Fitting an antibody to a PepSY domain-containing protein

This site poses a problem of mixed chemistry. Aromatic and aliphatic side chains lie across helices and strands, interspersed with charged groups, and a binder has to cover the oily parts without burying polar atoms that find no partner. The target is a PepSY domain-containing protein from Sulfurihydrogenibium sp., possibly a single domain of it, and the binder is an antibody Fv.

Target sequence: MIAQIFNNMQFKLKNLARSKFYERKIFRMAEEITKRLIANQVNYDFMFSDNAVYIEELDKSGRVVEVVKLDLNTGEYVVMDLEKYLKGGY

Starting design: VH: QVQLVQSGAEVKKPGSSVKVSCKASGGSFSRTSVSWVRQAPGQGLEWMGGIVPIFGIANYAQKFQGRVTITADESSAYMELSSLRSEDTAVYYCATALPGPNSRALAYWGQGTLVTVSS VL: DIQMTQSPSTLSASVGDRVTITCRASQNVYTFVAWYQQKPGKAPNLLIYKASTLHTGVPSRFSGSGSGTEFTLTISSLQPDDLATYYCQQGNPPTTFGQGTKVEVK

Predicted starting complex, target first:
């Protein structure tokens, strides 16, 4: 599950979020996240919303099995309630 | 609103490749995903694949796996289709998704690029 | 891949009629369905997303409903400008479209 991957990189994401150069920190976060997801052979997809990104873990059939919401300003993440997310409740 | 401007119509021979471009006018793709959707004459919409440019991740419909390559930079996306056949004659659209969780609704569409494959 | 099947393929209706188009998914797609209107020679226009949310600028006579595997697009009072082909789309990866429903004047 991707939650553990995000937990393992949380400190680095928070440190990246402290940059005063907003676009530069977003690119650096994207690189770090992508590197870790690829290294762990995770099927995934992304969706942006305002100052956050939603990272979806997908199974082999393309179904969403876990979702992390990352705050791009703070570098903090939450594991979303999957049932609520899948019903559009956010 | 983002405007998407695509490259011009092309006429291709069977067996060749085509590369269609899609440029965000007055903006960038840094916080969006781009899909490529085609429509053969008189037929429905067919999703070919998409990319999230900032993450550099492309995915493809199974039908096109191995023949399509989707790439992007911050302001442009590209779709290349190889080993063309007459059945690939279609209008090719790029489109960007609405922001938000689990929304892959395509709110902003390019004008379309007609690709004609004939001998 | 998740199949989206629209019905009917063609629908004849008069101006002022209530029009209902159905889209059925081969698997649960939750609420991640969008609806598009397309006129000849033009790109599709987004009408509805997340099954029932009206896209900005779309007339209120359009509405959507459904969850799981069955979804509907309703036009409460058909206008001449609504004569077009309509597509549903499911948003779970990989995203797929229905085959379309052409709305014609009776």
């Amino acid at each position: 599950m991707i939650a553990q991957i995000f937990n393992n990189m949380q400190f680095k994401l928070k440190n990246l979020a402290r940059s005063k150069f907003y676009e530069r920190k977003i690119f650096r976060m994207a690189e770090e996240i992508t590197k870790r997801l690829i290294a762990n052979q995770v099927n995934y997809d992304f969706m942006f919303s305002d100052n956050a990104v939603y990272i979806e873990e997908l199974d082999k059939s393309g179904r969403v099995v876990e979702v992390v919401k990352l705050d791009l300003n703070t570098g903090e993440y939450v594991v979303m309630d999957l049932e609520k997310y899948l019903k559009g409740g956010y | 609103q983002v405007q998407l401007v695509q490259s011009g119509a092309e006429v291709k021979k069977p067996g060749s490749s085509v590369k269609v471009s899609c440029k965000a006018s007055g903006g960038s793709f840094s916080r969006t995903s781009v899909s490529w959707v085609r429509q053969a004459p008189g037929q429905g919409l067919e999703w070919m694949g998409g990319i999230v440019p900032i993450f550099g991740i492309a995915n493809y419909a199974q039908k096109f796996q191995g023949r399509v390559t989707i790439t992007a930079d911050e302001s442009s996306a590209y779709m290349e289709l190889s080993s063309l056949r007459s059945e690939d004659t279609a209008v090719y659209y790029c489109a960007t998704a609405l922001p938000g969780p689990n929304s892959r609704a395509l709110a902003y569409w390019g004008q379309g690029t007609l690709v004609t494959v004939s001998s | 891949d998740i199949q989206m099947t629209q019905s009917p393929s063609t629908l004849s209706a008069s101006v002022g009629d209530r029009v209902t188009i159905t889209c059925r998914a081969s698997q649960n797609v939750y609420t991640f369905v969008a609806w598009y209107q397309q006129k000849p020679g033009k790109a599709p226009n987004l009408l509805i997303y997340k099954a029932s949310t009206l896209h900005t600028g779309v007339p209120s006579r359009f509405s959507g409903s459904g969850s799981g595997t069955e979804f509907t697009l309703t036009i409460s009072s058909l206008q001449p400008d609504d004569l077009a082909t309509y597509y549903c789309q499911q948003g779970n990866p990989p995203t797929t479209f229905g085959q379309g429903t052409k709305v014609e004047v009776k």

The prefixes H: and L: mark the antibody's heavy and light chains, each numbered sequentially rather than by an antibody scheme. Residues without a prefix belong to the target. All structures and outcomes here are computed, and no experiment has confirmed them. Each round tests a mutation on the best design so far and is judged against that design.

Round 1. Q: What does H:Ser103Phe do in CDR-H3? A: It leaves predicted binding about the same. The serine only grazes Met47, whereas the phenylalanine lies against Met47, Tyr85 and Tyr90. These are suitable neighbours for an aromatic ring, so the contacts do not explain the lack of gain. The starting design is kept.

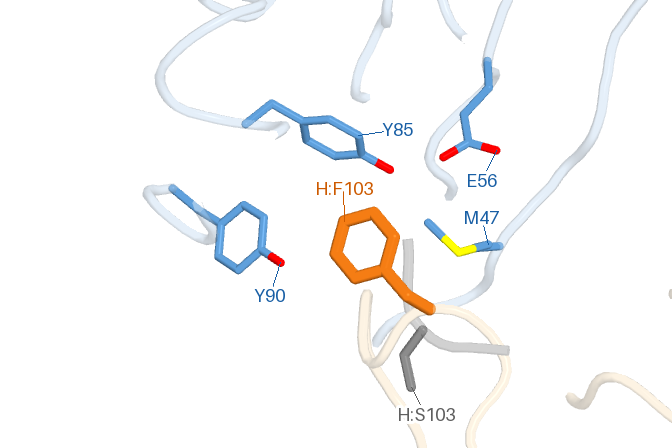
H:Ser103Phe beside Met47, Glu56, Tyr85 and Tyr90, with the old side chain in gray, the new one in orange and target residues in blue. In every panel, a dashed line is a polar contact in that particular model; a bond that most other predictions lack is treated as absent in the text.

Round 2. Q: How does L:Phe32Trp fare in CDR-L1? A: It is predicted to improve binding. The phenylalanine rests on Leu86. Tryptophan keeps that contact, reaches Gly88 and hydrogen-bonds to the Leu86 backbone. Its indole offers both a broad face and an NH donor, which probably suits the end of this helix. Elsewhere, H:Arg31 gains a hydrogen bond to Tyr22 and H:Ile54 leaves Phe27. The mutation is carried forward.

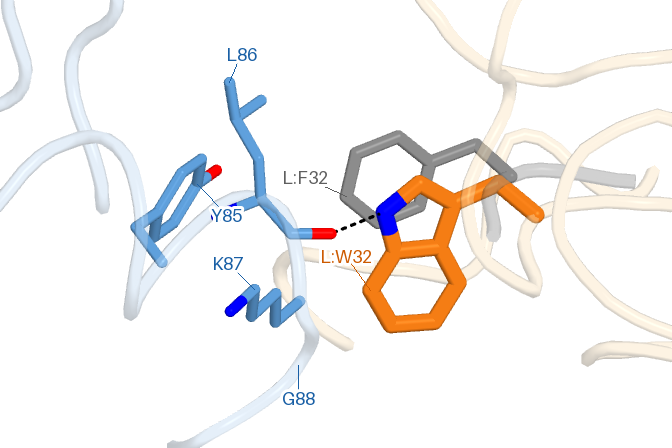
L:Phe32Trp with Tyr85, Leu86, Lys87 and Gly88.

Round 3. Q: What follows from H:Phe55Gln in CDR-H2? A: The variant comes out far ahead in the prediction. The phenylalanine sits among Ala30, Ile33, Phe46, Phe48 and Val53, with its backbone hydrogen-bonded to Thr34. Glutamine instead lies along Tyr44 and Phe46 and hydrogen-bonds to the Phe46 backbone. Nearby, H:Arg31 trades hydrogen bonds to Tyr22 and the Asp50 backbone for a salt bridge with Glu23 and contact with Ile26, while H:Ile54 regains Phe27 and H:Val52 leaves Phe46. Pairing an amide with the strand's backbone, together with this resettling, may be worth more than the lost hydrophobic burial. The best design so far now carries L:Phe32Trp/H:Phe55Gln.

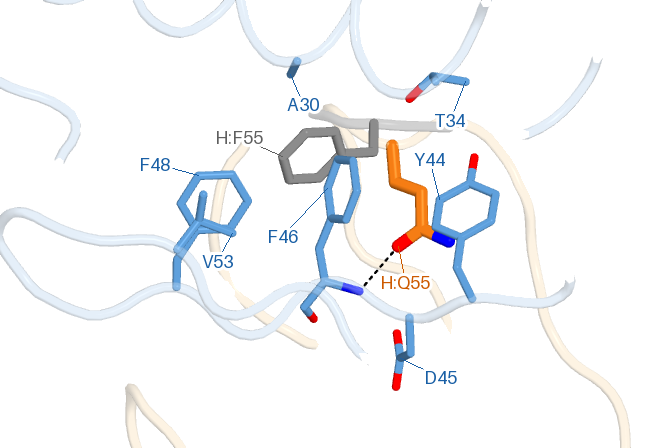
H:Phe55Gln with Ala30, Thr34, Tyr44, Phe46, Phe48 and Val53.

Round 4. Q: What happens with H:Pro101Tyr in CDR-H3? A: It is predicted to impair binding severely. The proline nestles against Tyr54, Tyr85 and Tyr90, a good setting for a compact nonpolar ring. The tyrosine variant yields no reliable bound structure, so its contacts cannot be read. The loop may depend on proline's shape and backbone restraint, and the proline stays.

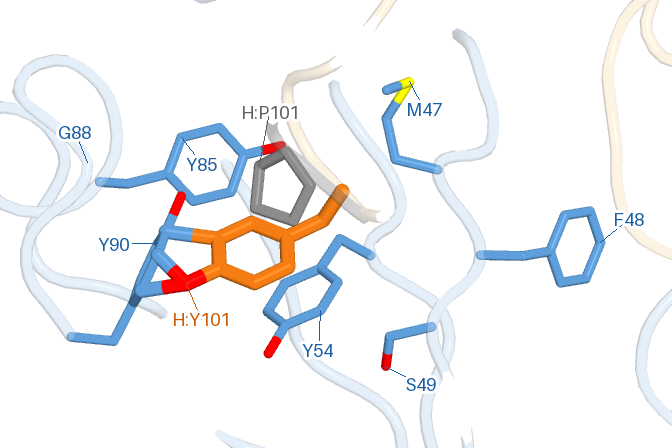
H:Pro101Tyr with Met47, Phe48, Tyr54, Tyr85 and Tyr90.

Round 5. Q: How does H:Pro99Ile, earlier in that loop, compare? A: It falls far behind in the prediction and is dropped. The proline only brushes Phe48 and Ser49. Isoleucine makes firmer contact with Ser49, but H:Val52 loses Phe48 and L:Trp32 loses Met47, which it touches in the best design so far. These indirect losses suggest that the proline helps position the loop and its neighbours.

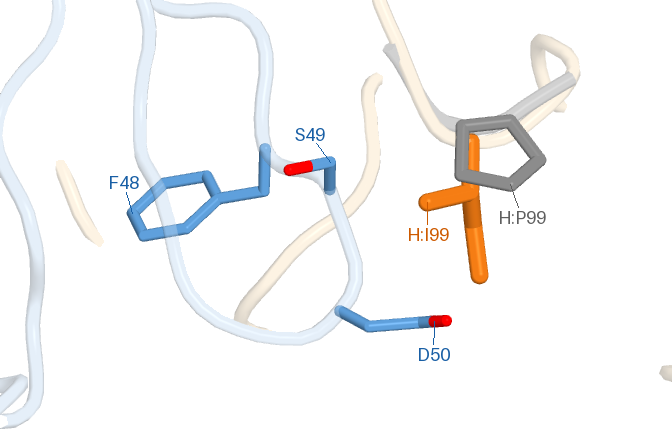
H:Pro99Ile with Phe48, Ser49 and Asp50.

Round 6. Q: What is the effect of H:Arg31Asn in CDR-H1? A: Predicted binding weakens sharply. Arginine forms a salt bridge with Glu23 and lies against Ile26 and Phe48. The shorter, neutral asparagine retains only Phe48, and a new contact between L:Tyr30 and Arg63 does not make up the difference. Both reach and positive charge probably matter beside this helix, and arginine is retained.

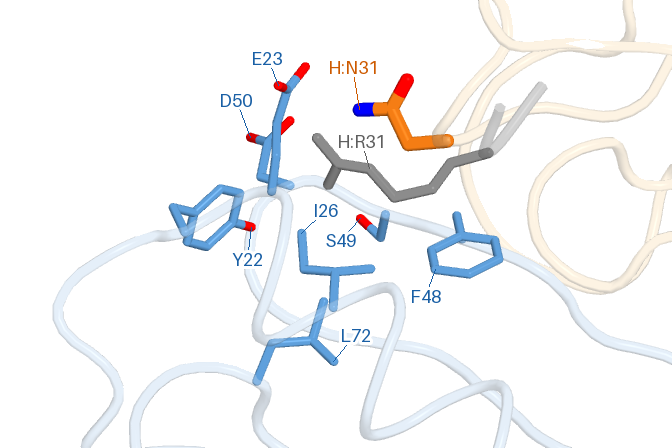
H:Arg31Asn with Tyr22, Glu23, Ile26 and Phe48.

Round 7. Q: Where does H:Arg104Met in CDR-H3 leave the design? A: It ends up far behind in the prediction. Arginine bridges to the acidic strand residues Asp45 and Glu56 while resting on Met47. With methionine, the antibody cannot be placed on the target with confidence. Methionine is long and flexible but uncharged, so it would presumably leave those carboxylates without a partner. The mutation is discarded.

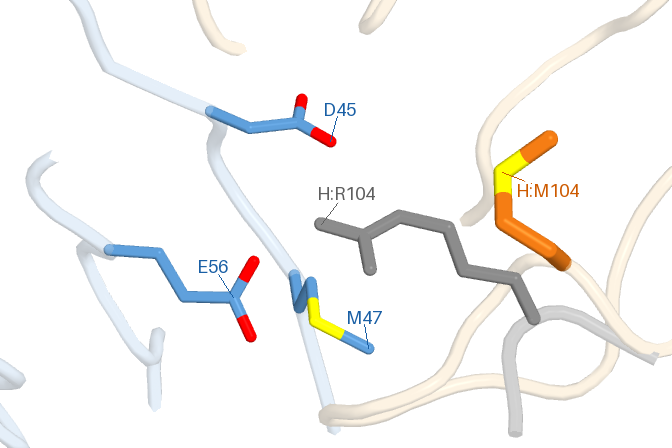
H:Arg104Met laid onto the earlier design's pose, with Asp45, Met47 and Glu56.

Round 8. Q: And H:Arg104His at the same position? A: This is also predicted to weaken binding greatly, again with no trustworthy model of the complex. Histidine can form hydrogen bonds, but it is shorter than arginine and mostly uncharged at neutral pH. Taken with methionine, it suggests that Asp45 and Glu56 call for a long, positively charged side chain. Arginine stays.

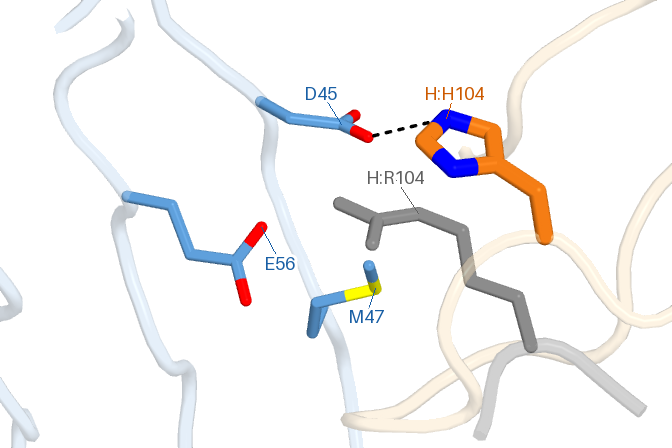
H:Arg104His with Asp45, Met47 and Glu56.

Round 9. Q: What does H:Pro101Thr bring to CDR-H3? A: It brings a large predicted loss of binding and is set aside. The proline's fit against Tyr54, Tyr85 and Tyr90 gives way to a complex too uncertain to interpret. Threonine is close to proline in size, so bulk alone cannot account for both this result and the tyrosine one. The missing ring is a likelier common cause.

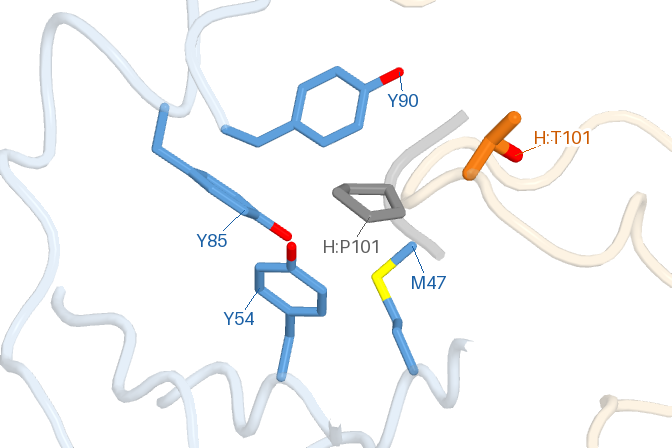
H:Pro101Thr laid onto the earlier design's pose, with Met47, Tyr54, Tyr85 and Tyr90.

Round 10. Q: How does the interface respond to H:Gly100Val in CDR-H3? A: The mutation is predicted to impair binding greatly. Glycine forms a main-chain hydrogen bond with the backbone of Phe48. Valine loses it and only skims Met47, Phe48 and Ser49. H:Asn102 picks up packing and hydrogen bonding with Tyr85, while L:Trp32 loses Met47. A side chain here probably keeps the loop from approaching the strand closely, so glycine remains.

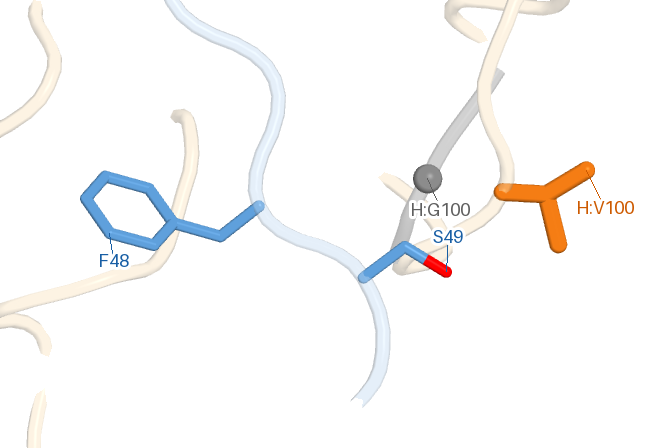
H:Gly100Val with Phe48 and Ser49.

Round 11. Q: What comes of H:Gln55Pro in CDR-H2? A: It comes out far behind in the prediction and is not kept. Proline touches Thr34 and Phe46 but gives up Tyr44 and the hydrogen bond to the Phe46 backbone. H:Ile54 also loses Ala30 and Phe48, and H:Arg104 loses Met47, although H:Arg31 regains its bond to the Asp50 backbone. Neither proline nor the original phenylalanine has a side chain that can hydrogen-bond, which supports the idea that glutamine's amide matters.

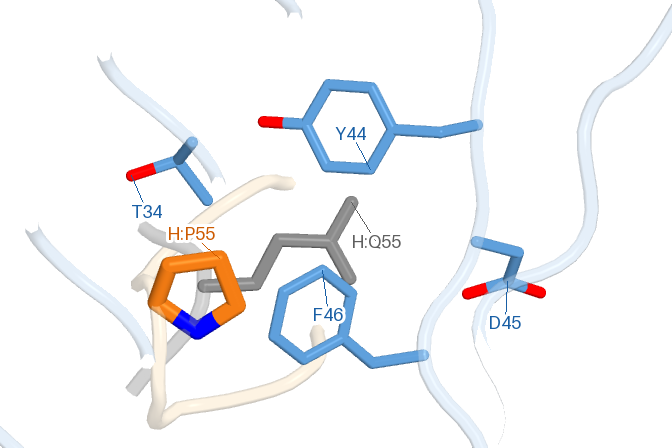
H:Gln55Pro with Thr34, Tyr44, Asp45 and Phe46.

Round 12. Q: What is the result of H:Gly100Thr? A: Binding is predicted to be much weaker. Like valine, threonine forfeits the backbone bond to Phe48 and sits loosely by Met47, Phe48 and Ser49. H:Asn102 gains contact with Tyr85 and L:Trp32 with Leu86, but H:Val52 loses Phe48 and L:Trp32 loses Met47. Polar and nonpolar branched residues fare alike, which points to shape as the obstacle. Glycine is kept.

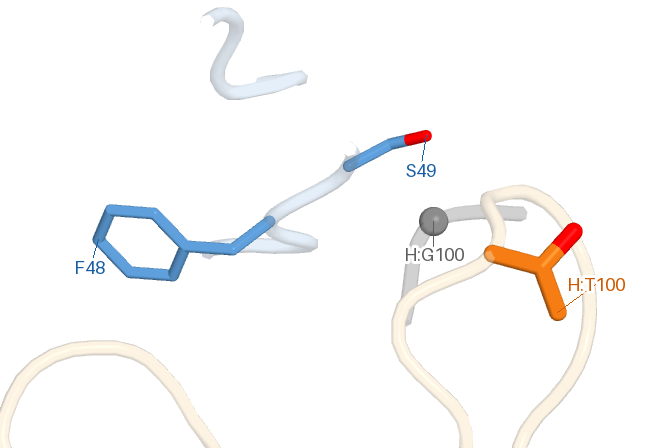
H:Gly100Thr with Phe48 and Ser49.

Round 13. Q: How does L:Tyr30Ser play out in CDR-L1? A: It is predicted to weaken binding substantially. Tyrosine leans on Leu86. Serine still touches that residue and adds a hydrogen bond to its backbone, while L:Trp32 loses Met47. The contacts explain the size of the drop only in part, though the larger ring may cover the leucine better and steady the neighbouring tryptophan. Tyrosine stays.

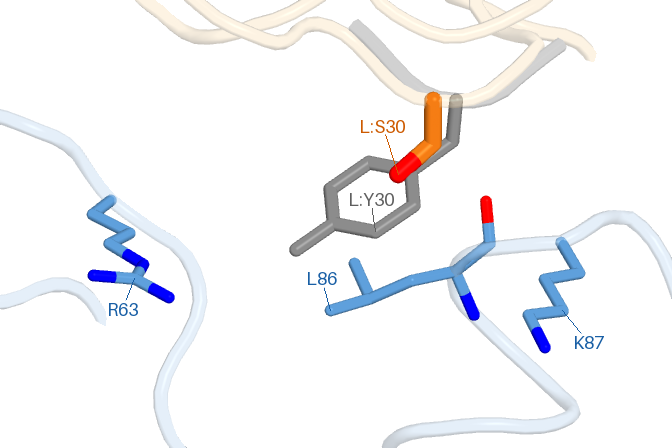
L:Tyr30Ser with Arg63, Leu86 and Lys87.

Round 14. Q: What does H:Pro99Ser do to the design? A: It comes out behind in the prediction, though by less than isoleucine, and is dropped. Serine grazes Phe48 and Ser49 just as proline does, yet L:Trp32 again parts from Met47. With little change in direct contact, the likely cost is proline's restraint on the loop, which neither replacement supplies.

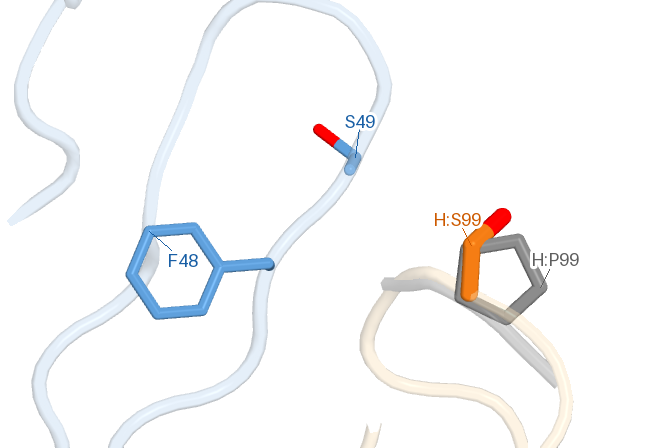
H:Pro99Ser with Phe48 and Ser49.

Round 15. Q: How does H:Pro101Phe compare with the best design so far? A: It trails far behind in the prediction. Phenylalanine might seem a natural partner for Tyr54, Tyr85 and Tyr90, which surround the proline, but no dependable binding arrangement emerges. Hydrophobic character alone is apparently not enough here, and the proline is retained.

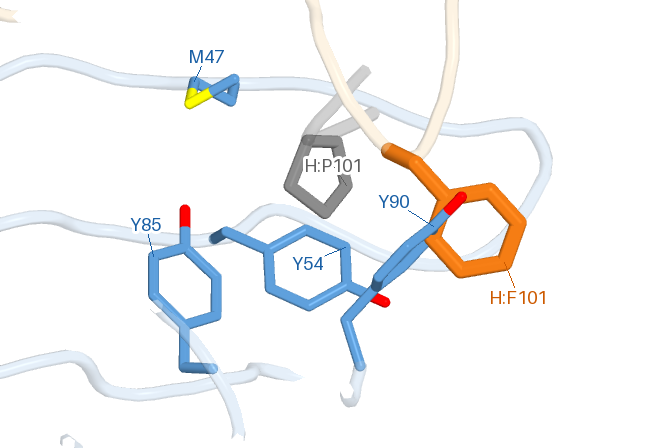
H:Pro101Phe laid onto the earlier design's pose, with Met47, Tyr54, Tyr85 and Tyr90.

Round 16. Q: What about H:Pro101Arg? A: It is predicted to impair binding severely and is discarded. Arginine keeps contact with Tyr85 but loses Tyr54 and Tyr90. In the light chain, L:Trp32 leaves Met47, and a hydrogen bond from L:Gln27 to Arg63 replaces the one from the L:Asn28 backbone. Aromatic, small polar and charged replacements all fall short, consistent with a need for proline's own geometry.

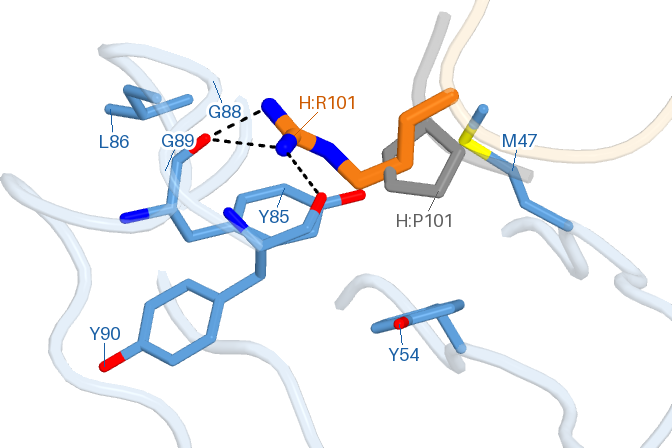
H:Pro101Arg with Met47, Tyr54, Tyr85, Leu86 and Tyr90.

Round 17. Q: What changes with L:Asn92Tyr in CDR-L3? A: Predicted binding weakens. Asparagine makes only glancing contact with Arg63, while tyrosine lies against Arg63, Val64 and Leu86. The added packing looks reasonable and does not explain the setback. Asparagine stays.

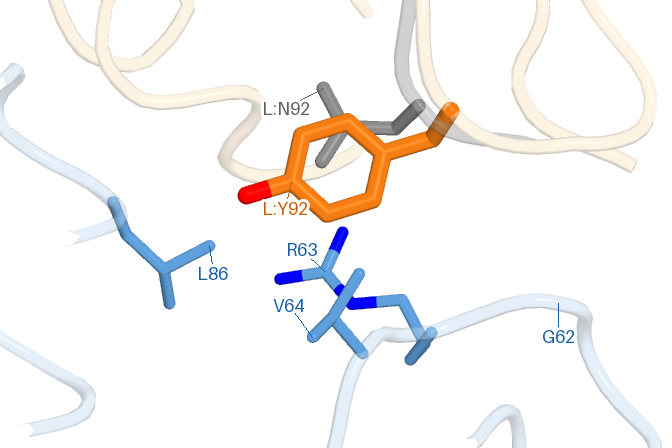
L:Asn92Tyr with Gly62, Arg63, Val64 and Leu86.

The best design overall is L:Phe32Trp/H:Phe55Gln, from round 3. It comes out far ahead of the start in the prediction, and its interface is modelled with confidence.

Final design: VH: QVQLVQSGAEVKKPGSSVKVSCKASGGSFSRTSVSWVRQAPGQGLEWMGGIVPIQGIANYAQKFQGRVTITADESSAYMELSSLRSEDTAVYYCATALPGPNSRALAYWGQGTLVTVSS VL: DIQMTQSPSTLSASVGDRVTITCRASQNVYTWVAWYQQKPGKAPNLLIYKASTLHTGVPSRFSGSGSGTEFTLTISSLQPDDLATYYCQQGNPPTTFGQGTKVEVK

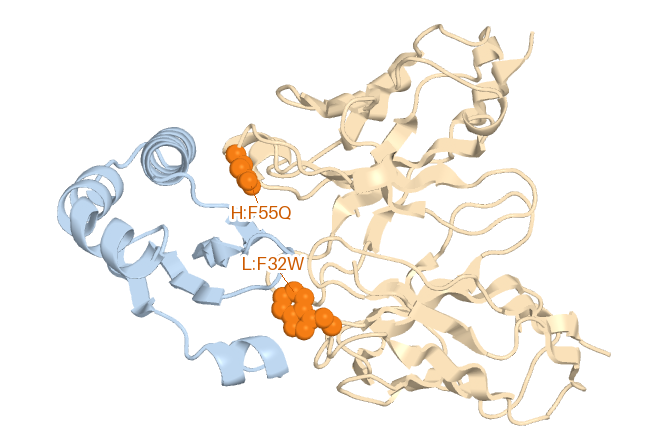
The whole final complex, with the target in pale blue, the binder in pale orange and the side chains that differ from the start as orange spheres.

What does this target want from a binder? The predictions favor long, positively charged side chains opposite its acidic residues: H:Arg104 at Asp45 and Glu56, and H:Arg31 at Glu23. Along the strand from Tyr44 to Phe48, they favor hydrogen bonds to the backbone, made by the amide of H:Gln55 at Phe46 and the main chain of H:Gly100 at Phe48. They also favor proline on either side of that glycine, with H:Pro101 set against Tyr54, Tyr85 and Tyr90 and H:Pro99 probably shaping the loop.

Around Leu86, the predictions favor aromatic residues, namely L:Tyr30 and L:Trp32, whose indole can also bond to the backbone. H:Val52, H:Ile54, H:Ile57 and L:Pro93 provide further nonpolar contact in the model, though none is tested by mutation.

The changes to avoid, by these predictions, are neutralizing either arginine, putting a branched side chain on H:Gly100, replacing H:Pro99 or H:Pro101, introducing proline at H:55 and shrinking L:Tyr30 to serine. Extra contact is no guarantee either, since new aromatic rings at H:103 and L:92 touch more of the target without improving predicted binding.